A minibinder against an Ltp family lipoprotein

The starting design is a 75-residue minibinder that lays its first and fifth strands across the helices of an Ltp family lipoprotein from the Terrabacteria group, a surface rich in aromatic side chains. The structures here are predictions, and every verdict on binding comes from them and not from experiment.

Target, possibly one domain of the protein: MTVSQQNALRKAESYLDYQAFSRSGLIEQLEFEGFPTADASWAVDQLTVDWNEQAGKKADSYLEFQAFSRSGLIEQLEFEGFSTAEATWGVDNTPVDWNEQAAKKADSYLEFQSFSRSGLVDQLLFEGFTPEQAEYGASAVGL

Starting binder: MVLFHIYAKFKPDINKSKIRKFLEEEDYEGLIEFLKEEYKDYDDKYFEKEDGKVYGYVMKDKGISIVTIEKKAEI

The predicted pose of the binder on its target:
Amino acid sequence: MTVSQQNALRKAESYLDYQAFSRSGLIEQLEFEGFPTADASWAVDQLTVDWNEQAGKKADSYLEFQAFSRSGLIEQLEFEGFSTAEATWGVDNTPVDWNEQAAKKADSYLEFQSFSRSGLVDQLLFEGFTPEQAEYGASAVGL
Amino acid sequence: MVLFHIYAKFKPDINKSKIRKFLEEEDYEGLIEFLKEEYKDYDDKYFEKEDGKVYGYVMKDKGISIVTIEKKAEI
């Protein structure tokens, strides 16, 4: 084990103390630190990590950040580098009221502009809410 | 080193390394200019800065996306 490998491993462990990561996201973070890809990937692969559990933790973190549809949160985790299976597992193991998420997302859009009811429903459908959730969200904000 | 959250539904391939560098340098005007270039093909876009955050929207055709980038920690 080289000094670079030892330092990459210590840094990877330090990052996991601060937040959840996907496997590829943590490698990417180490590469940003200047570690060669080989040392970064070796270091991450030495960790004993449940990547499904990491996806669930990351989902929780994103839900503190803003509202999401189910499909939108899965897509956000895929953006973070989680596989579809990891992202789906993580979101489905996080208890979420998707109607309330639609209402919160509707509130967020009204901060930017006015909408007709049908316009807001269309926007919530674009966000990935089901038709029933989108109608719920529009009604919840008084449209 | 800066950790951050980003929501950008229209740009799943956005360059996170550049965003991180702007946040580390506290160059929020540079970050906004970067986002305007990334979304240059969009009909309308608006960004504003707050302490540790860039926030706004982009619009294309009938779709709107909220864009938010928020610094979470420095380590």

On the binder's first strand, M1 and L3 lie against target Y15, H5 against target Y62 and F65, and Y7 against target F68. The first helix meets target F32 and F79. On the fifth strand, I64 sits among target Y109, Q113 and F115, while nearby binder Y55 and Y57 flank target F112.

1. M1F, H5L and I6F, all on the first strand, are together computed to be favorable. L5 gives up histidine's hydrogen bond to target S61 but stays against Y62 and F65, aromatic rings that plausibly suit leucine. F6 keeps the backbone hydrogen bonds to target Y62 and Q76 and the packing on F79, while F1 loses target Y15. No single change can be credited, and all three go into the running best.

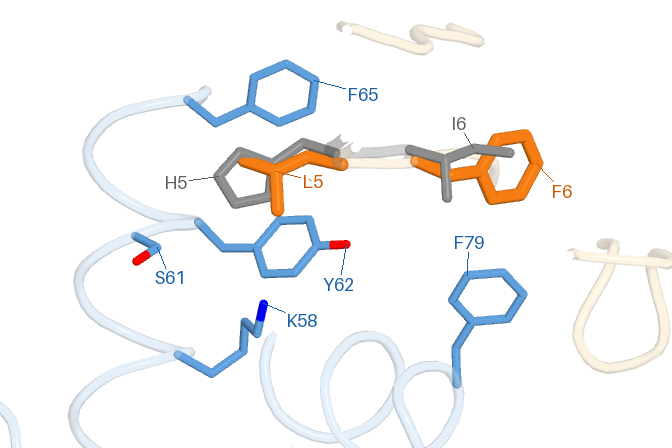
H5L and I6F near target S61, Y62, F65 and F79, with old side chains gray, new ones orange and target residues blue. These views use one predicted model apiece and draw its polar contacts as dashes; the text counts only contacts that most of the models share.

2. The mutant with V2L, Y57D and I64M is computed to be strongly unfavorable, and has no reliable pose. Y57 had covered target F112, and I64 had packed on target Y109 and Q113. Aspartate is a poor partner for a phenyl ring, which may contribute; V2 had only grazed target Q29.

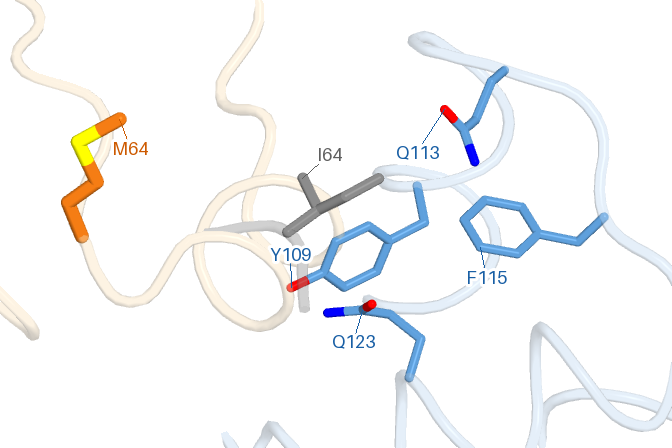
I64M laid onto the earlier pose, with target Y109, Q113, F115 and Q123.

3. Combining K9E, R20K and E24Q is computed to be unfavorable. Loop residue K9 had formed a salt bridge with target E75, whereas E9 puts a negative charge beside target E127, so repulsion is a likely cost. On the helix, K20 keeps arginine's contacts with target Q29 and F32, and Q24 settles against F32.

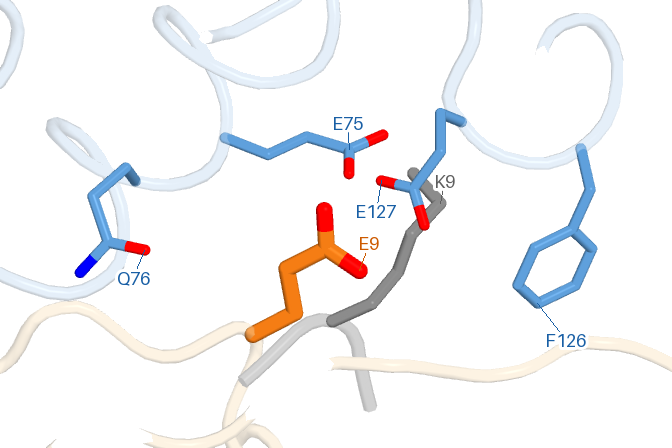
K9E with target E75, Q76, F126 and E127.

4. F1M with G63K is computed to be favorable. The restored methionine regains target Y15 alongside F32 and E33. On the fifth strand, K63 lies against target F126, which glycine hardly reached, and elsewhere binder Y46 joins the packing on target F112. Either change could be responsible, and both are carried forward.

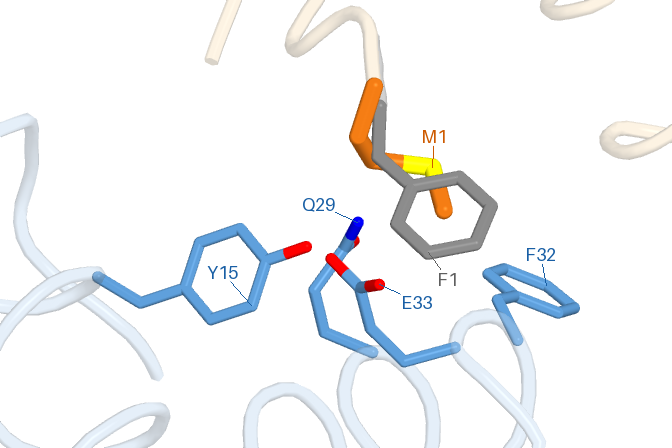
F1M with target Y15, Q29, F32 and E33.

5. For Y7Q, K16Y and I69G, the effect is computed to be very unfavorable, with the binder no longer placed confidently. Y7 had packed on target Q66, F68 and Q76 and hydrogen-bonded to E127, a combination glutamine probably cannot match. K16 had rested on target F79. I69 was scarcely in contact, but glycine could weaken its strand.

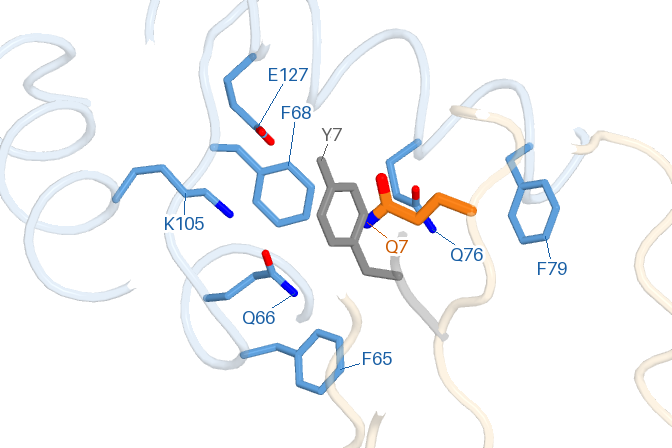
Y7Q laid onto the earlier pose, with target Q66, F68, Q76 and E127.

6. Y55H, G56S and M59L are computed to be highly unfavorable and leave the pose uncertain. Of the original residues, only Y55 had real contact, on target F112. Losing tyrosine there may matter, as may replacing a flexible loop glycine.

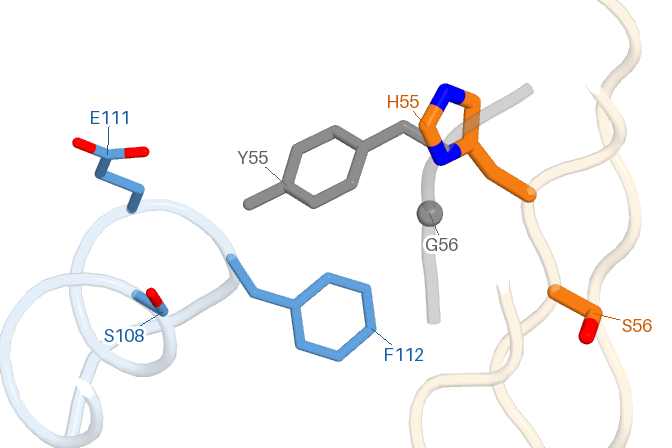
Y55H and G56S with target S108, E111 and F112.

7. Next come Y57M, K63F and E70L, computed to be markedly unfavorable. M57 fails to hold target F112, and F63 loses the contact lysine made with target F126, although L70 stays on target F65. Being hydrophobic is apparently not enough at 57 or 63.

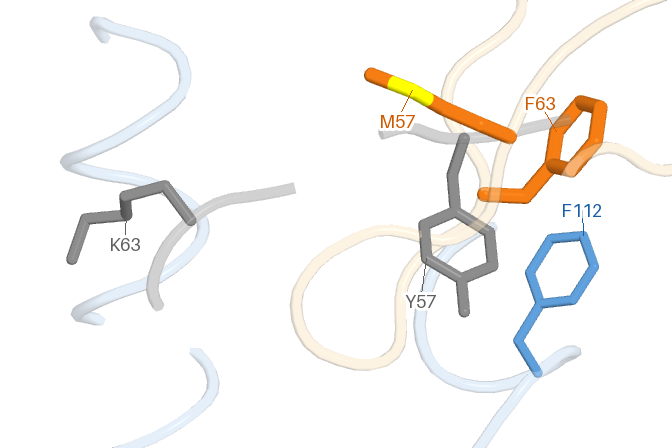
K63F and Y57M with target F112, the old binder laid onto the new pose.

8. The set L5R, K11M and I64E is computed to be strongly unfavorable. E64 hydrogen-bonds to target Q113 but leaves Y109 and F115, probably a poor trade beside those rings. R5 adds a hydrogen bond to the backbone of target S61, while M11 loses lysine's bond to target Q76.

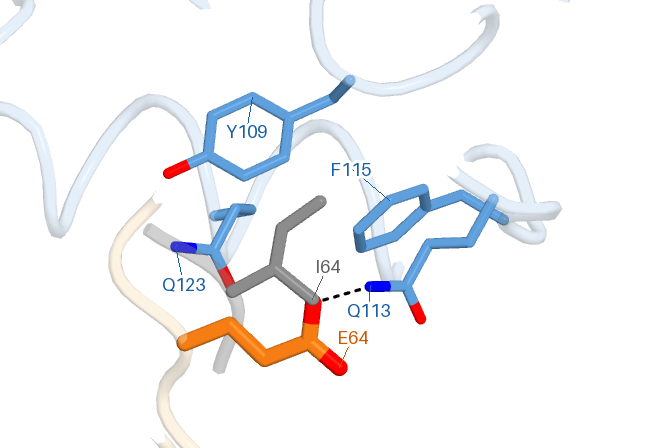
I64E with target Y109, Q113, F115 and Q123.

9. Pairing F10Y with Y57L is computed to be very unfavorable, and no dependable pose emerges. Loop residue F10 had packed on target F126, and Y57 on target F112. The added hydroxyl at 10 may fit badly, or position 57 may need its ring.

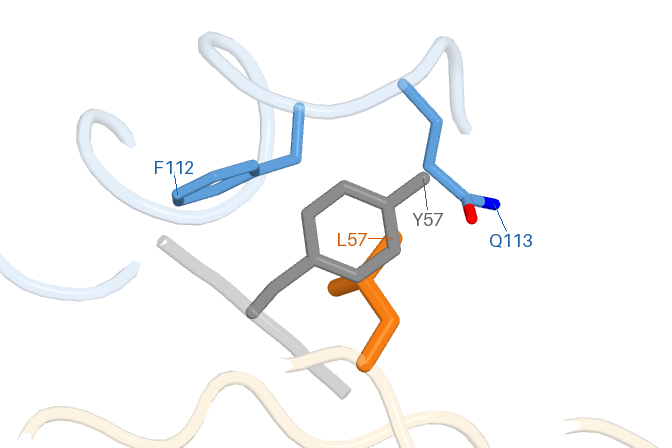
Y57L with target F112 and Q113.

10. With K11M, Y55I and K62T, the result is computed to be unfavorable. M11 stays on target F79 but cannot replace lysine's hydrogen bond to Q76. I55 only brushes target F112, and binder Y46 loses that ring too. Position 62 remains marginal, so the other changes are likelier causes.

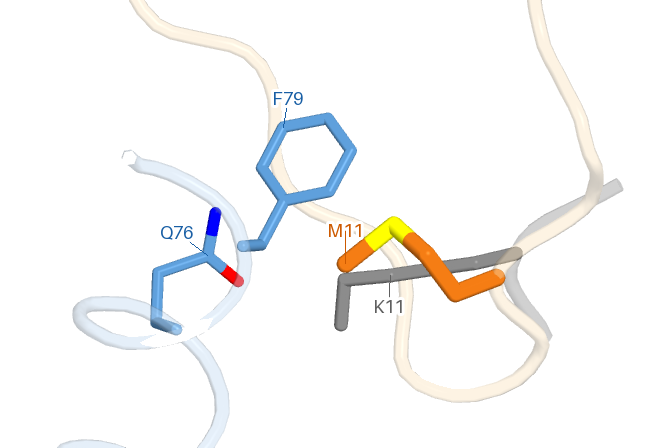
K11M with target Q76 and F79.

11. K45S, I64L and T68N are computed to be favorable. L64 preserves the packing on target Y109, Q113 and F115 and the backbone hydrogen bond to Q123. N68 stays on target F65 and gains a hydrogen bond to Q66, perhaps through its longer reach. Position 45 has no stable contact either way. The new bond may help, though it is not tested alone, and all three changes enter the running best.

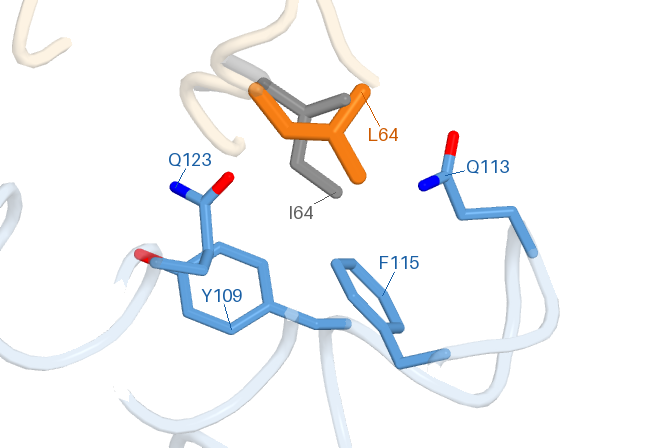
I64L with target Y109, Q113, F115 and Q123.

12. The mutant carrying L5Q, Y55F and K63I is computed to be heavily unfavorable. Q5 restores a hydrogen bond to target S61, and I63 packs on target Q123 and F126. However, F55 and binder Y46 both lose target F112, hinting that a ring alone is insufficient at 55.

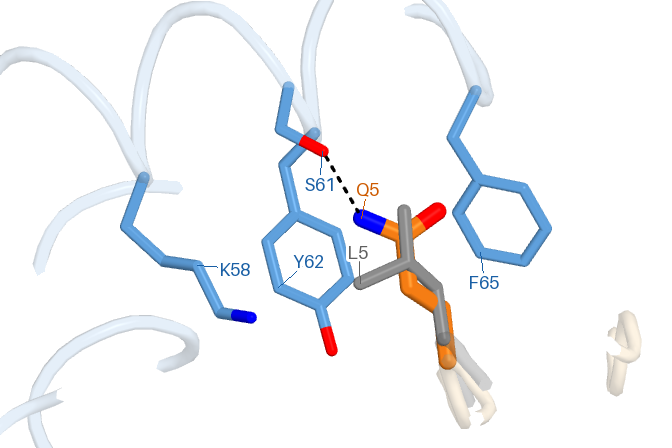
L5Q with target K58, S61, Y62 and F65.

13. Together, L5I, L64T and I75F are computed to be strongly unfavorable. I5 keeps target Y62 but loses S61 and F65, suggesting that leucine's shape matters. T64 hydrogen-bonds to target Q113 but no longer packs on Y109 or F115. F75 meets target Y15 and Y18 as isoleucine did.

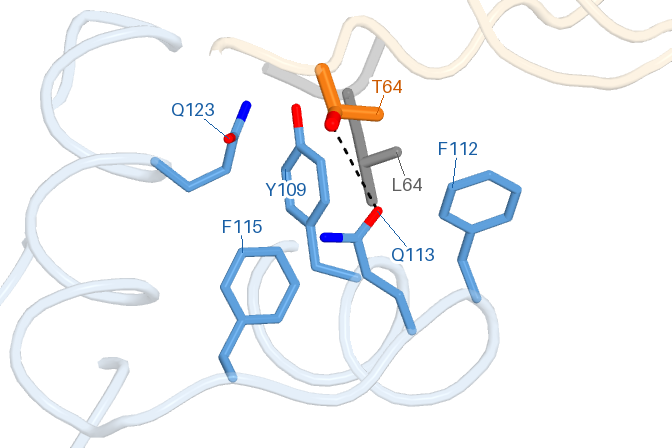
L64T with target Y109, Q113, F115 and Q123.

14. F6V, L64R and I75T are computed to be unfavorable. V6 and T75 keep their predecessors' partners. R64 hydrogen-bonds to target Q113 and, through its backbone, to Y109, but gives up packing on Y109 and F115. Again, polar bonds seem not to compensate.

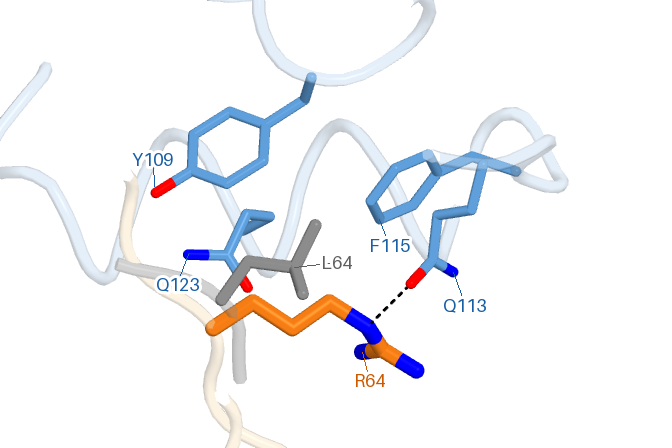
L64R with target Y109, Q113, F115 and Q123.

15. The conservative pair R20K and I75V is computed to be unfavorable. K20 stays on target F32 and gains a hydrogen bond to Q29, and binder K16 gains a salt bridge to target E28. The shorter V75 loses target Y15, which may contribute, but the contacts do not clearly explain the result.

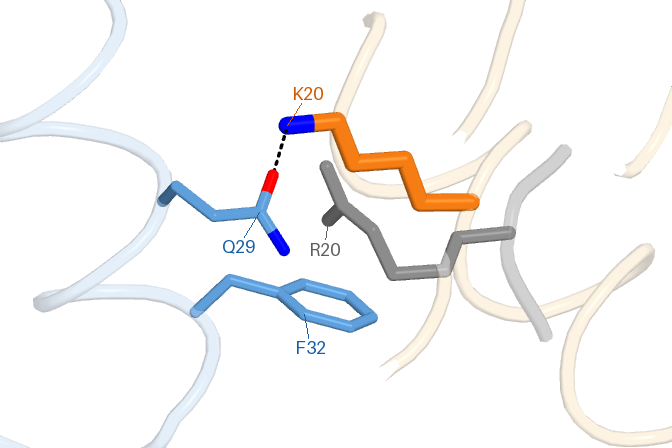
R20K with target Q29 and F32.

16. Making Y7R and K63G is computed to be very unfavorable. R7 lies against target Y62, F65 and Q66, without tyrosine's contacts to F68 and E127. G63 hardly reaches target F126, and binder L64 loses target Q113 and F115. Earlier designs tolerated G63, which points tentatively to position 7.

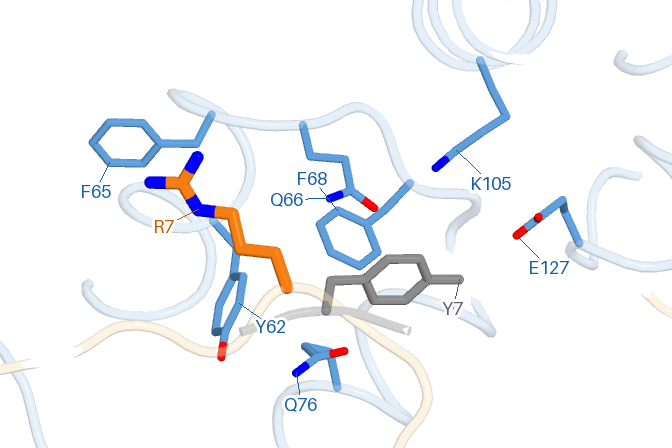
Y7R with target Y62, F65, Q66, F68 and E127.

17. R20A, Y55R and G56N are computed to be sharply unfavorable. A20 is probably too short to reach target F32, and R55 makes no lasting contact where tyrosine covered target F112. N56 remains peripheral, and binder Y46 also loses F112.

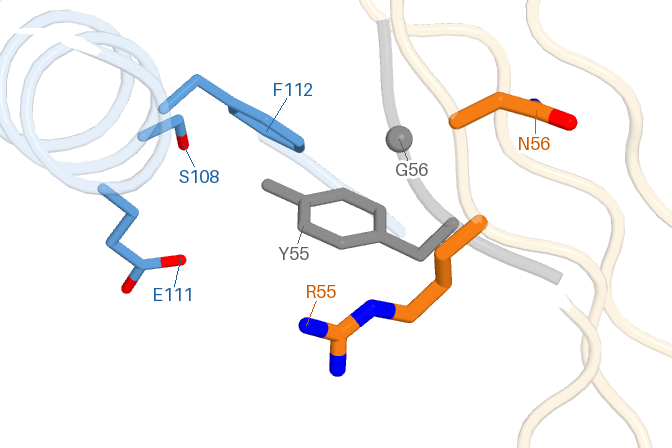
Y55R and G56N with target S108, E111 and F112.

The best design overall is mutant 11, which differs from the start by H5L, I6F, K45S, G63K, I64L and T68N. It is computed to be far more favorable than the start, with a confidently predicted interface.

Final binder: MVLFLFYAKFKPDINKSKIRKFLEEEDYEGLIEFLKEEYKDYDDSYFEKEDGKVYGYVMKDKKLSIVNIEKKAEI

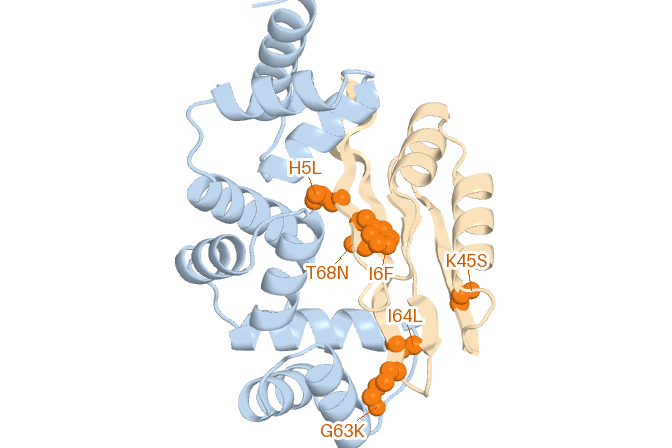
The final complex, with the target pale blue, the binder pale orange and side chains that differ from the start as orange spheres.

The predictions favor a binder that covers this target's aromatic rings closely, though every mutant combines changes and single-position preferences remain inferences. On the binder's first strand, they favor M1 and L3 against target Y15, leucine at 5 against target Y62 and F65, F6 against target F79 with its backbone bonds intact, and tyrosine at 7 reaching target F68 and E127. On the fifth strand, they favor leucine or isoleucine at 64 against target Y109 and F115, N68 bonding to target Q66, and I75 against target Y15 and Y18. Target F112 appears to want tyrosines at binder 55 and 57, as every mutant replacing either fares worse.

Around this core, the favored binder has K9, F10 and K63 on target F126, K11 bonding to target Q76, and R20 on target F32. The predictions argue against an acid at binder 9 near target E75 and E127, against polar or charged side chains at 64, and against trading aromatic packing for extra hydrogen bonds.